The target is a type II toxin-antitoxin system RelE/ParE family toxin from Epilithonimonas sp.

Target sequence: MYIELSFQALQDIEEILEYYSRINQKLPTKFLERIEEAKSRIVNSELGFEIKYKTVRTVLLKQFPYHLHYVLKDDNIIIIAVLHSRINPKTYLY

Starting nanobody binder, numbered sequentially along the chain: EVQLVESGGGVVQPGGSLRLSCVASRITLSTNFNAWYRQTPGNQRDWLATILSNGRAIYADSVKGRFTVSRDNAKNTVYLQMNSLRPEDTALYYCRDLRYGYWGQGTLVTVSS

All structures and outcomes described here are model predictions, and none has been checked by experiment.

The first candidate carries Y59S+G101V, and predicted affinity decreases. In the starting binder, Y59 in CDR2 only grazes target T29, and G101 in CDR3 only grazes target I3. The mutant cannot be placed reliably on the target. Such light contacts do not explain the loss, though valine may restrict a backbone that glycine leaves flexible.

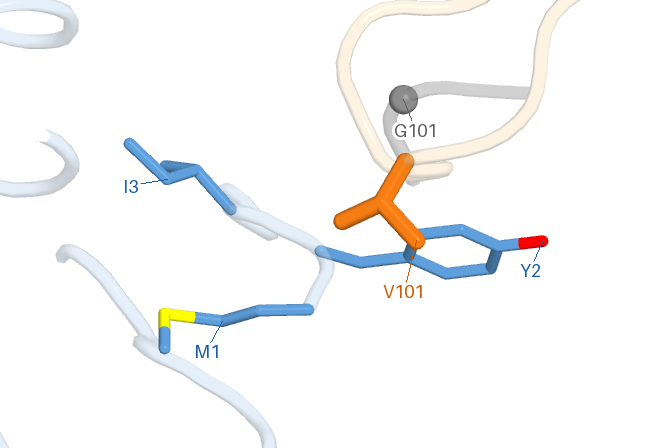
G101V near target M1, Y2 and I3, overlaid on the parent pose, with the old side chain gray, the new one orange and target residues blue. The close-ups each come from a single predicted structure, whose polar contacts are dashed; the description keeps to bonds found in a majority of the models.

With N54S+I58L, both in CDR2, the modelled interface improves. Serine keeps the hydrogen bonding of N54 to target E14, including that through the backbone, while giving up its packing there. I58 lies against target L17, P28, T29 and L32, whereas leucine retains only P28 and L32. The shorter contact list does not account for the gain, and neither mutation can be credited alone. This candidate becomes the parent sequence.

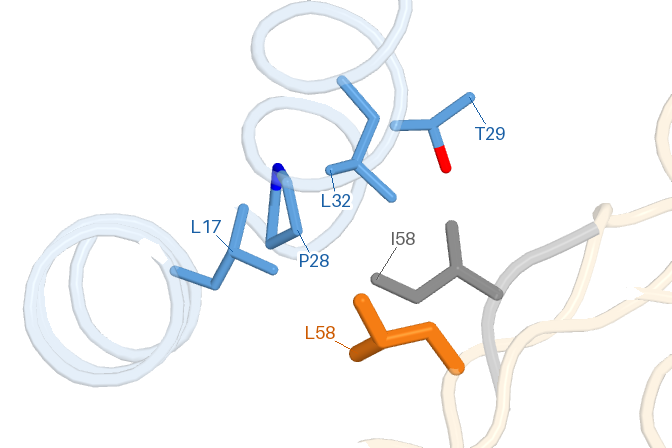
I58L with target L17, P28, T29 and L32.

F33Y+S53G lowers predicted affinity. F33, in CDR1, rests against L10, I13 and E14 of a target helix, but tyrosine keeps only L10. In CDR2, glycine loses the hydrogen bond from S53 to target E14 and hardly reaches that residue. The added hydroxyl may sit poorly on a largely nonpolar patch, although either mutation could be responsible.

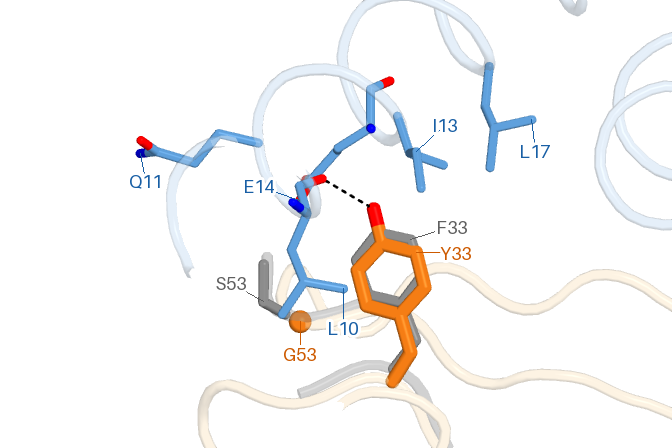
F33Y+S53G with target L10, Q11, I13, E14 and L17.

The modelled interface deteriorates sharply with F33K+R56I, and no dependable binding mode emerges. Lysine puts a charge where the binder's ring meets target L10 and I13, while isoleucine cannot reproduce the hydrogen bond that R56, in CDR2, makes to target S21 in this parent. Burying a charge against hydrophobic residues is a plausible cause.

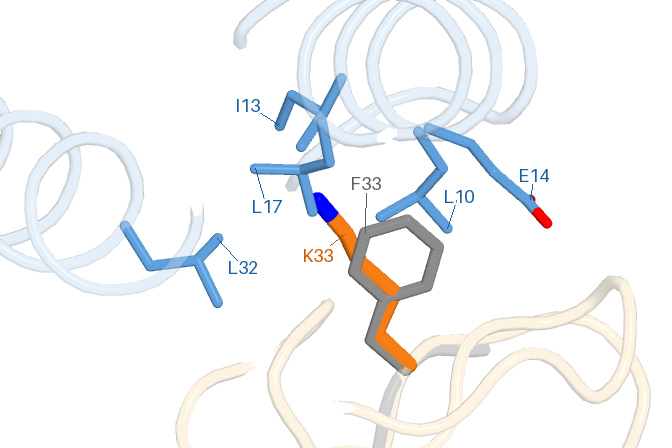
F33K overlaid on the parent pose, with target L10, I13, E14, L17 and L32.

L52H+R56N also brings a large decrease in predicted affinity. The parent's L52, in CDR2, lies against target E14 and L17, and its R56 reaches target S21. The candidate's position on the target is uncertain, so its contacts cannot be read. A polar histidine may be a poor partner for L17, but its effect is not separated from that of shortening R56.

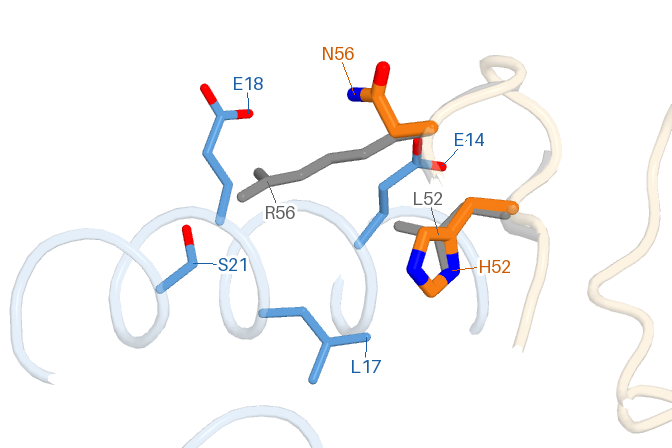
L52H+R56N overlaid on the parent pose, with target E14, L17, E18 and S21.

For F33L+S53N, the modelled interface deteriorates. Leucine preserves the contacts of F33 with target L10 and I13 but loses E14. Asparagine at binder position 53 still hydrogen-bonds to E14, now through a backbone interaction, and binder L58 gains contact with target L17. These do not compensate, perhaps because leucine covers less of the helix than a flat ring does.

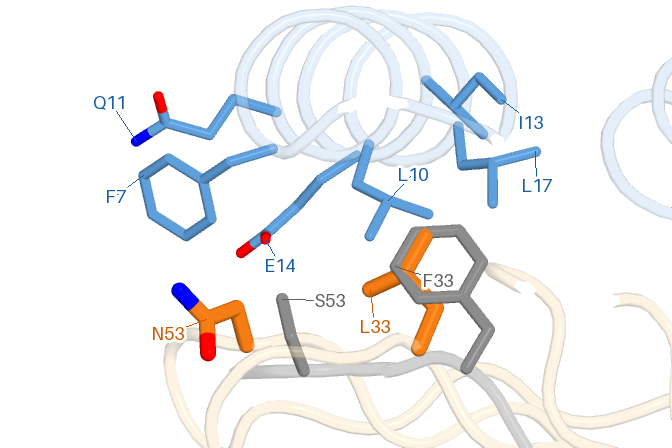
F33L+S53N with target F7, L10, Q11, I13, E14 and L17.

Predicted affinity falls steeply with L58V+R99I. In the parent, L58 covers target P28 and L32. R99, in CDR3, pairs backbone to backbone with target strand residue L5, makes further hydrogen bonding to its backbone, and leans against L5 and L10. The candidate has no reliable placement. Valine shortens the reach of position 58, and the branched isoleucine may disturb the strand pairing.

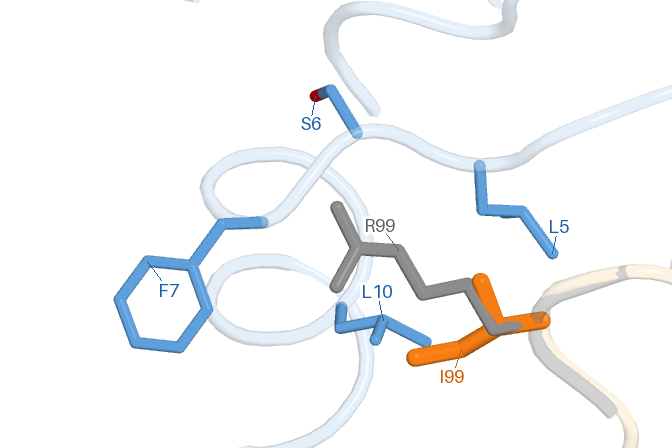
R99I overlaid on the parent pose, with target L5, S6, F7 and L10.

The next candidate, N32I+R99Y, shows a severe deterioration of the modelled interface and again lacks a well-defined binding mode. N32 in CDR1 has only a glancing contact with target L10, whereas R99 engages both L5 and L10. Replacing the flexible arginine with a rigid ring is therefore the more obvious suspect, though a structural role for N32 is possible.

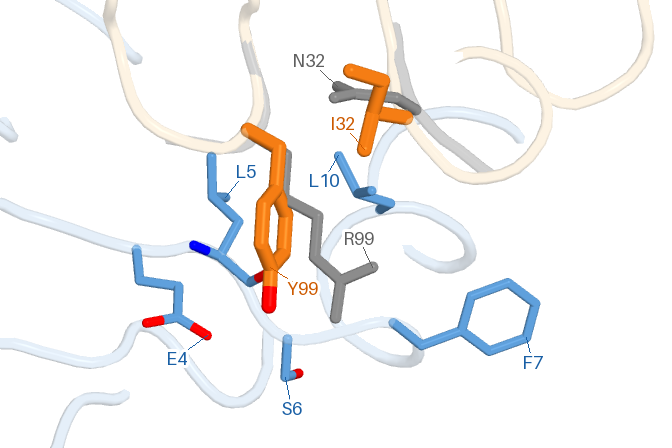
R99Y+N32I overlaid on the parent pose, with target E4, L5, S6, F7 and L10.

Predicted affinity increases with T31S+L98I. Serine in CDR1 brushes target F7 and L10 just as threonine does. In CDR3, L98 lightly touches target L5, E36 and K39, and isoleucine keeps only the touch on L5. These marginal contacts do not explain the improvement, which could reflect subtle changes in loop shape. Both mutations pass into the parent sequence.

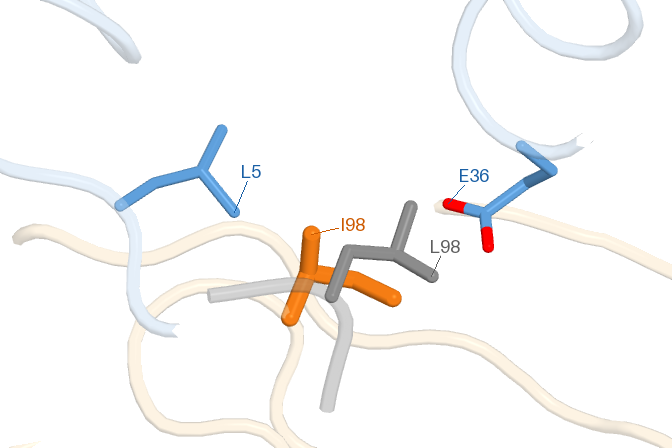
L98I with target L5 and E36.

N32V+R96Y causes the modelled interface to deteriorate. Valine, like N32, scarcely meets target L10. R96, in CDR3, forms a salt bridge with target E36 while sitting near the like charge of target K39; tyrosine instead hydrogen-bonds to E36 and lies against it. Binder I98 gains a backbone hydrogen bond to K39 and binder R99 gains packing with target L5, but in CDR2, L52 loses target L17 and L58 loses target P28. This suggests that the binder shifts at the expense of its hydrophobic contacts.

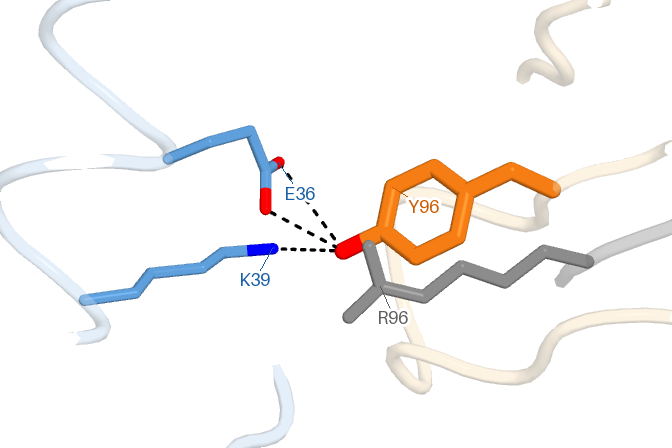
R96Y with target E36 and K39.

With S53N+R99F, predicted affinity decreases greatly. In the current parent, S53 hydrogen-bonds to target E14, and R99 pairs with the backbone of target L5 while lying against F7 and L10. No trustworthy complex is obtained for the candidate. Because S53N earlier appeared in a candidate that kept a defined placement, suspicion falls mainly on the phenylalanine.

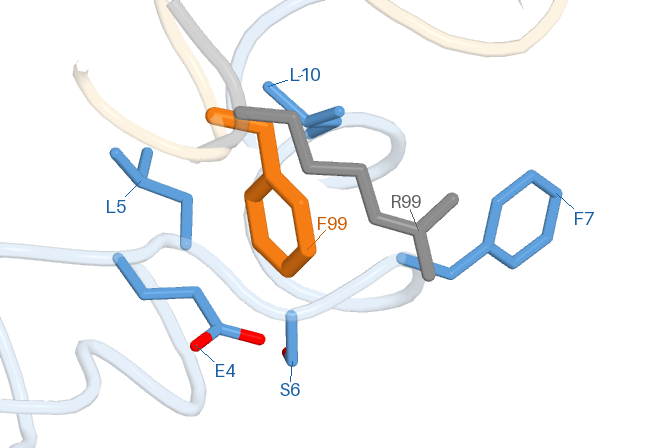
R99F overlaid on the parent pose, with target E4, L5, S6, F7 and L10.

The single mutation F33I reduces predicted affinity. Isoleucine still meets target L10 and E14 but misses I13. The effect spreads into CDR2, where S53 gains a backbone hydrogen bond to E14, but S54 loses its hydrogen bonding to that residue and L52 loses target L17. Hydrophobicity alone thus seems insufficient at position 33, where the ring's shape may also help seat the neighbouring loop.

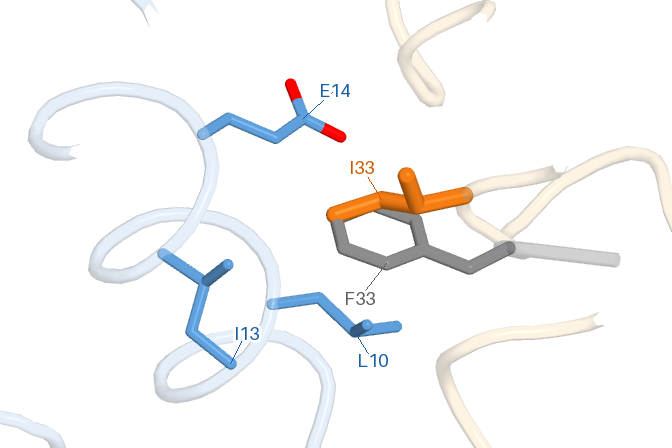
F33I with target L10, I13 and E14.

S53L improves the modelled interface. Serine offers only a hydrogen bond to target E14, whereas leucine spreads across target F7, L10, Q11 and E14 and has a backbone hydrogen bond to E14. The gain probably comes from covering the helix's hydrophobic residues and the nonpolar stems of its polar ones, while keeping a polar link to the glutamate. The parent sequence now includes L53.

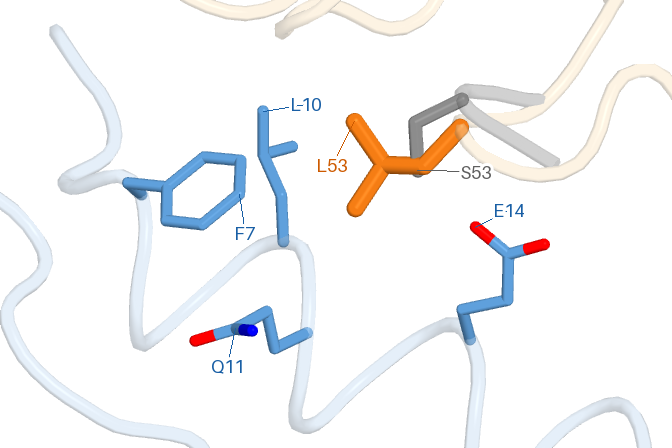
S53L with target F7, L10, Q11 and E14.

Y59L+R96K leaves predicted affinity essentially unchanged, and the parent is retained. Leucine skims target T29 as Y59 does. Lysine loses the salt bridge of R96 to target E36 and remains near the positive charge of target K39. That bridge therefore appears dispensable, perhaps because repulsion from K39 offsets it, and its loss alone is unlikely to explain the result for N32V+R96Y.

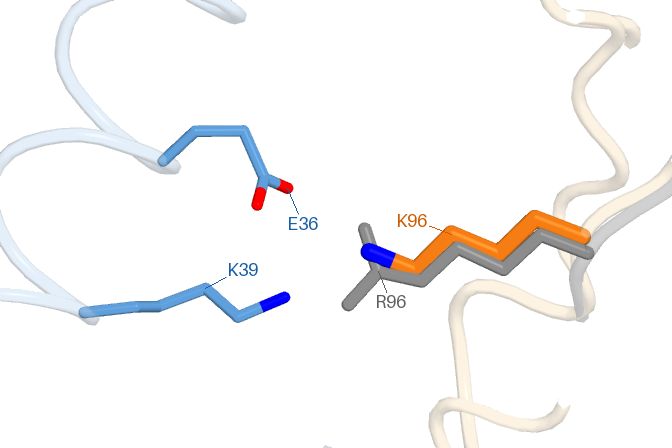
R96K with target E36 and K39.

F33N on its own makes the modelled interface deteriorate markedly. Asparagine keeps contact with target L10 but loses I13 and E14, and a hydrogen bond gained between binder R56 and target S21 does not make up for this. A small polar amide probably leaves the hydrophobic patch poorly covered, consistent with a heavier penalty than for isoleucine.

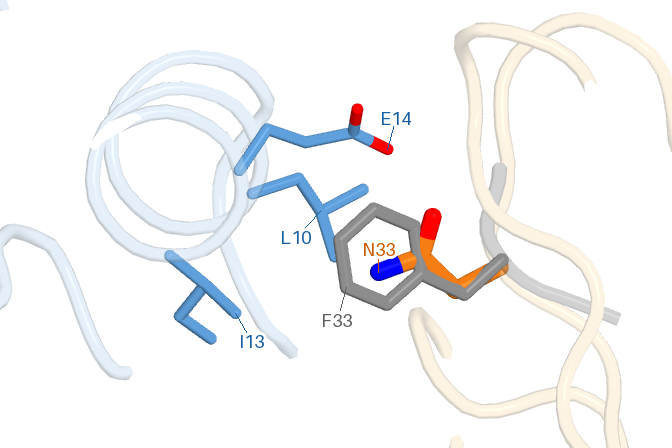
F33N with target L10, I13 and E14.

For S31L+R96K, the modelled interface neither improves nor deteriorates appreciably, so neither mutation is adopted. S31 rests against target F7 in this parent, and the larger leucine does the same without finding another partner. Lysine again gives up the bridge to target E36 while staying close to K39, which supports the view that this charge pair contributes little overall.

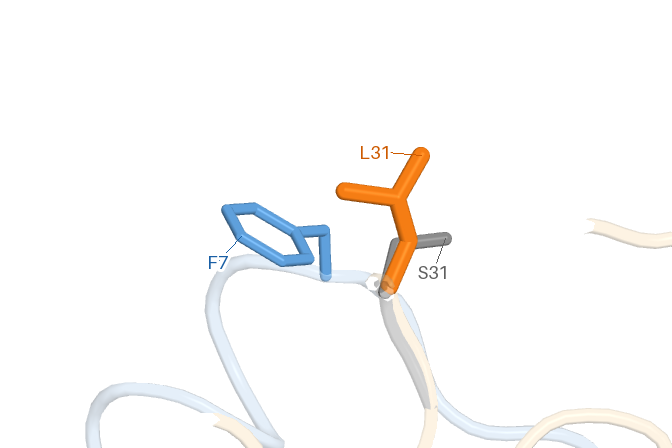
S31L with target F7.

Predicted affinity decreases with L52A+L53F. L52 lies against target E14 and L17, but alanine only just reaches E14. Phenylalanine keeps the contacts of L53 with target L10, Q11 and E14, while losing F7 and the backbone hydrogen bond to E14. Elsewhere in the binder, F33, T50 and S54 gain packing with target L17, L32 and E14, respectively. The leucines seem to fit this helix better than a small residue beside a bulky one, though their contributions are not separated.

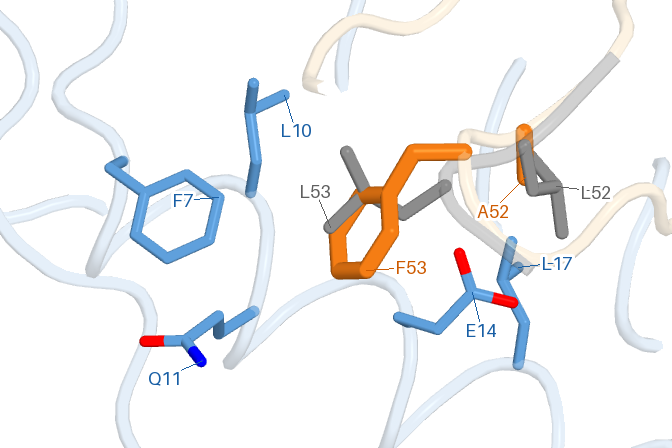
L53F+L52A with target F7, L10, Q11, E14 and L17.

R56V has little effect on predicted affinity and is not carried forward. In this parent R56 forms a salt bridge with target E18, whereas valine makes no persistent contact. The bridge may be worth little because it is exposed to water. This tolerance suggests that F33K and L52H account for most of the earlier losses in which R56 was also replaced.

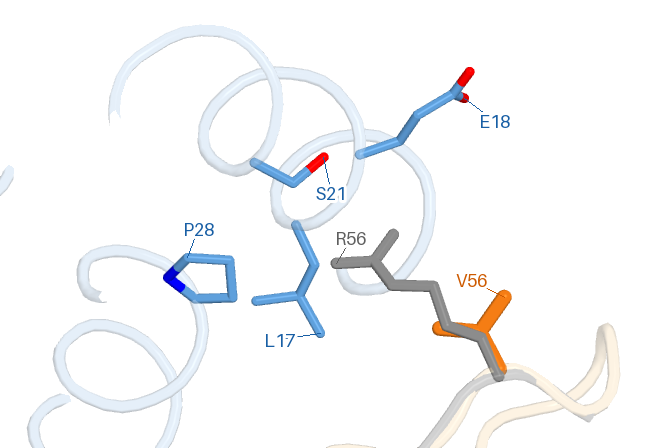
R56V with target L17, E18, S21 and P28.

With R99Y+Y100F, the modelled interface deteriorates drastically, and the candidate cannot be positioned with confidence. The parent's R99 pairs with the backbone of target L5 and contacts F7 and L10, while its CDR3 neighbour Y100 lies against target E4. Y100F removes only a hydroxyl, so R99Y is the likelier cause. Every candidate replacing R99 suffers a large loss, although none changes it alone.

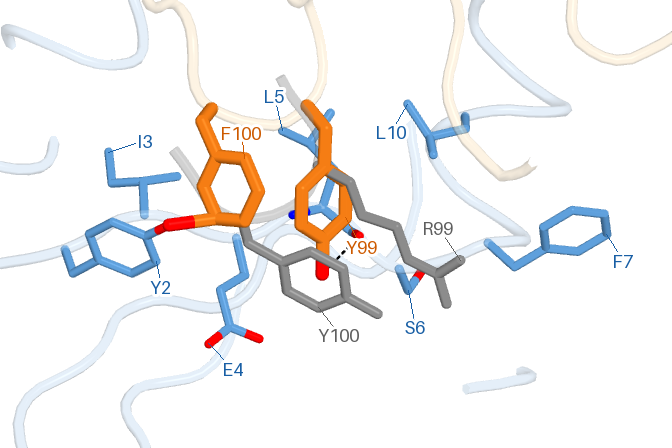
R99Y+Y100F overlaid on the parent pose, with target Y2, I3, E4, L5, S6, F7 and L10.

The best design overall carries T31S+S53L+N54S+I58L+L98I. Its predicted affinity is far higher than that of the starting binder, and its interface is modelled with moderate confidence.

Final binder sequence: EVQLVESGGGVVQPGGSLRLSCVASRITLSSNFNAWYRQTPGNQRDWLATILLSGRALYADSVKGRFTVSRDNAKNTVYLQMNSLRPEDTALYYCRDIRYGYWGQGTLVTVSS

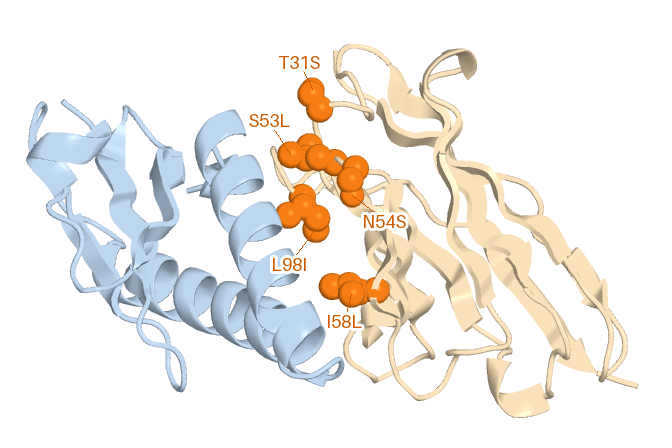
The whole final complex, with the target pale blue, the binder pale orange and side chains that differ from the start shown as orange spheres.

The predictions favor a binder that covers the target's helical face from F7 to L17 with well-fitted hydrophobic side chains. Phenylalanine at binder position 33 serves target L10, I13 and E14, and leucine at 53 spans F7, L10, Q11 and E14. Binder L52 extends the cover to target L17, L58 meets target P28 and L32, and S54 supplies hydrogen bonding to target E14. At the target's strand, the predictions favor keeping binder R99, with its backbone paired to L5 and Y100 alongside against E4.

The salt bridges from binder R56 and R96 to target E18 and E36 appear optional, and position 31 accepts a small or a larger side chain. Framework W47 against target T29 and the bridge from framework D61 to target K26 are present but were never varied. The changes to avoid, on these predictions, are polar, charged or aliphatic replacements for binder F33 and, with less certainty because they came in pairs, a small or polar residue at 52 and a branched or aromatic one at 99.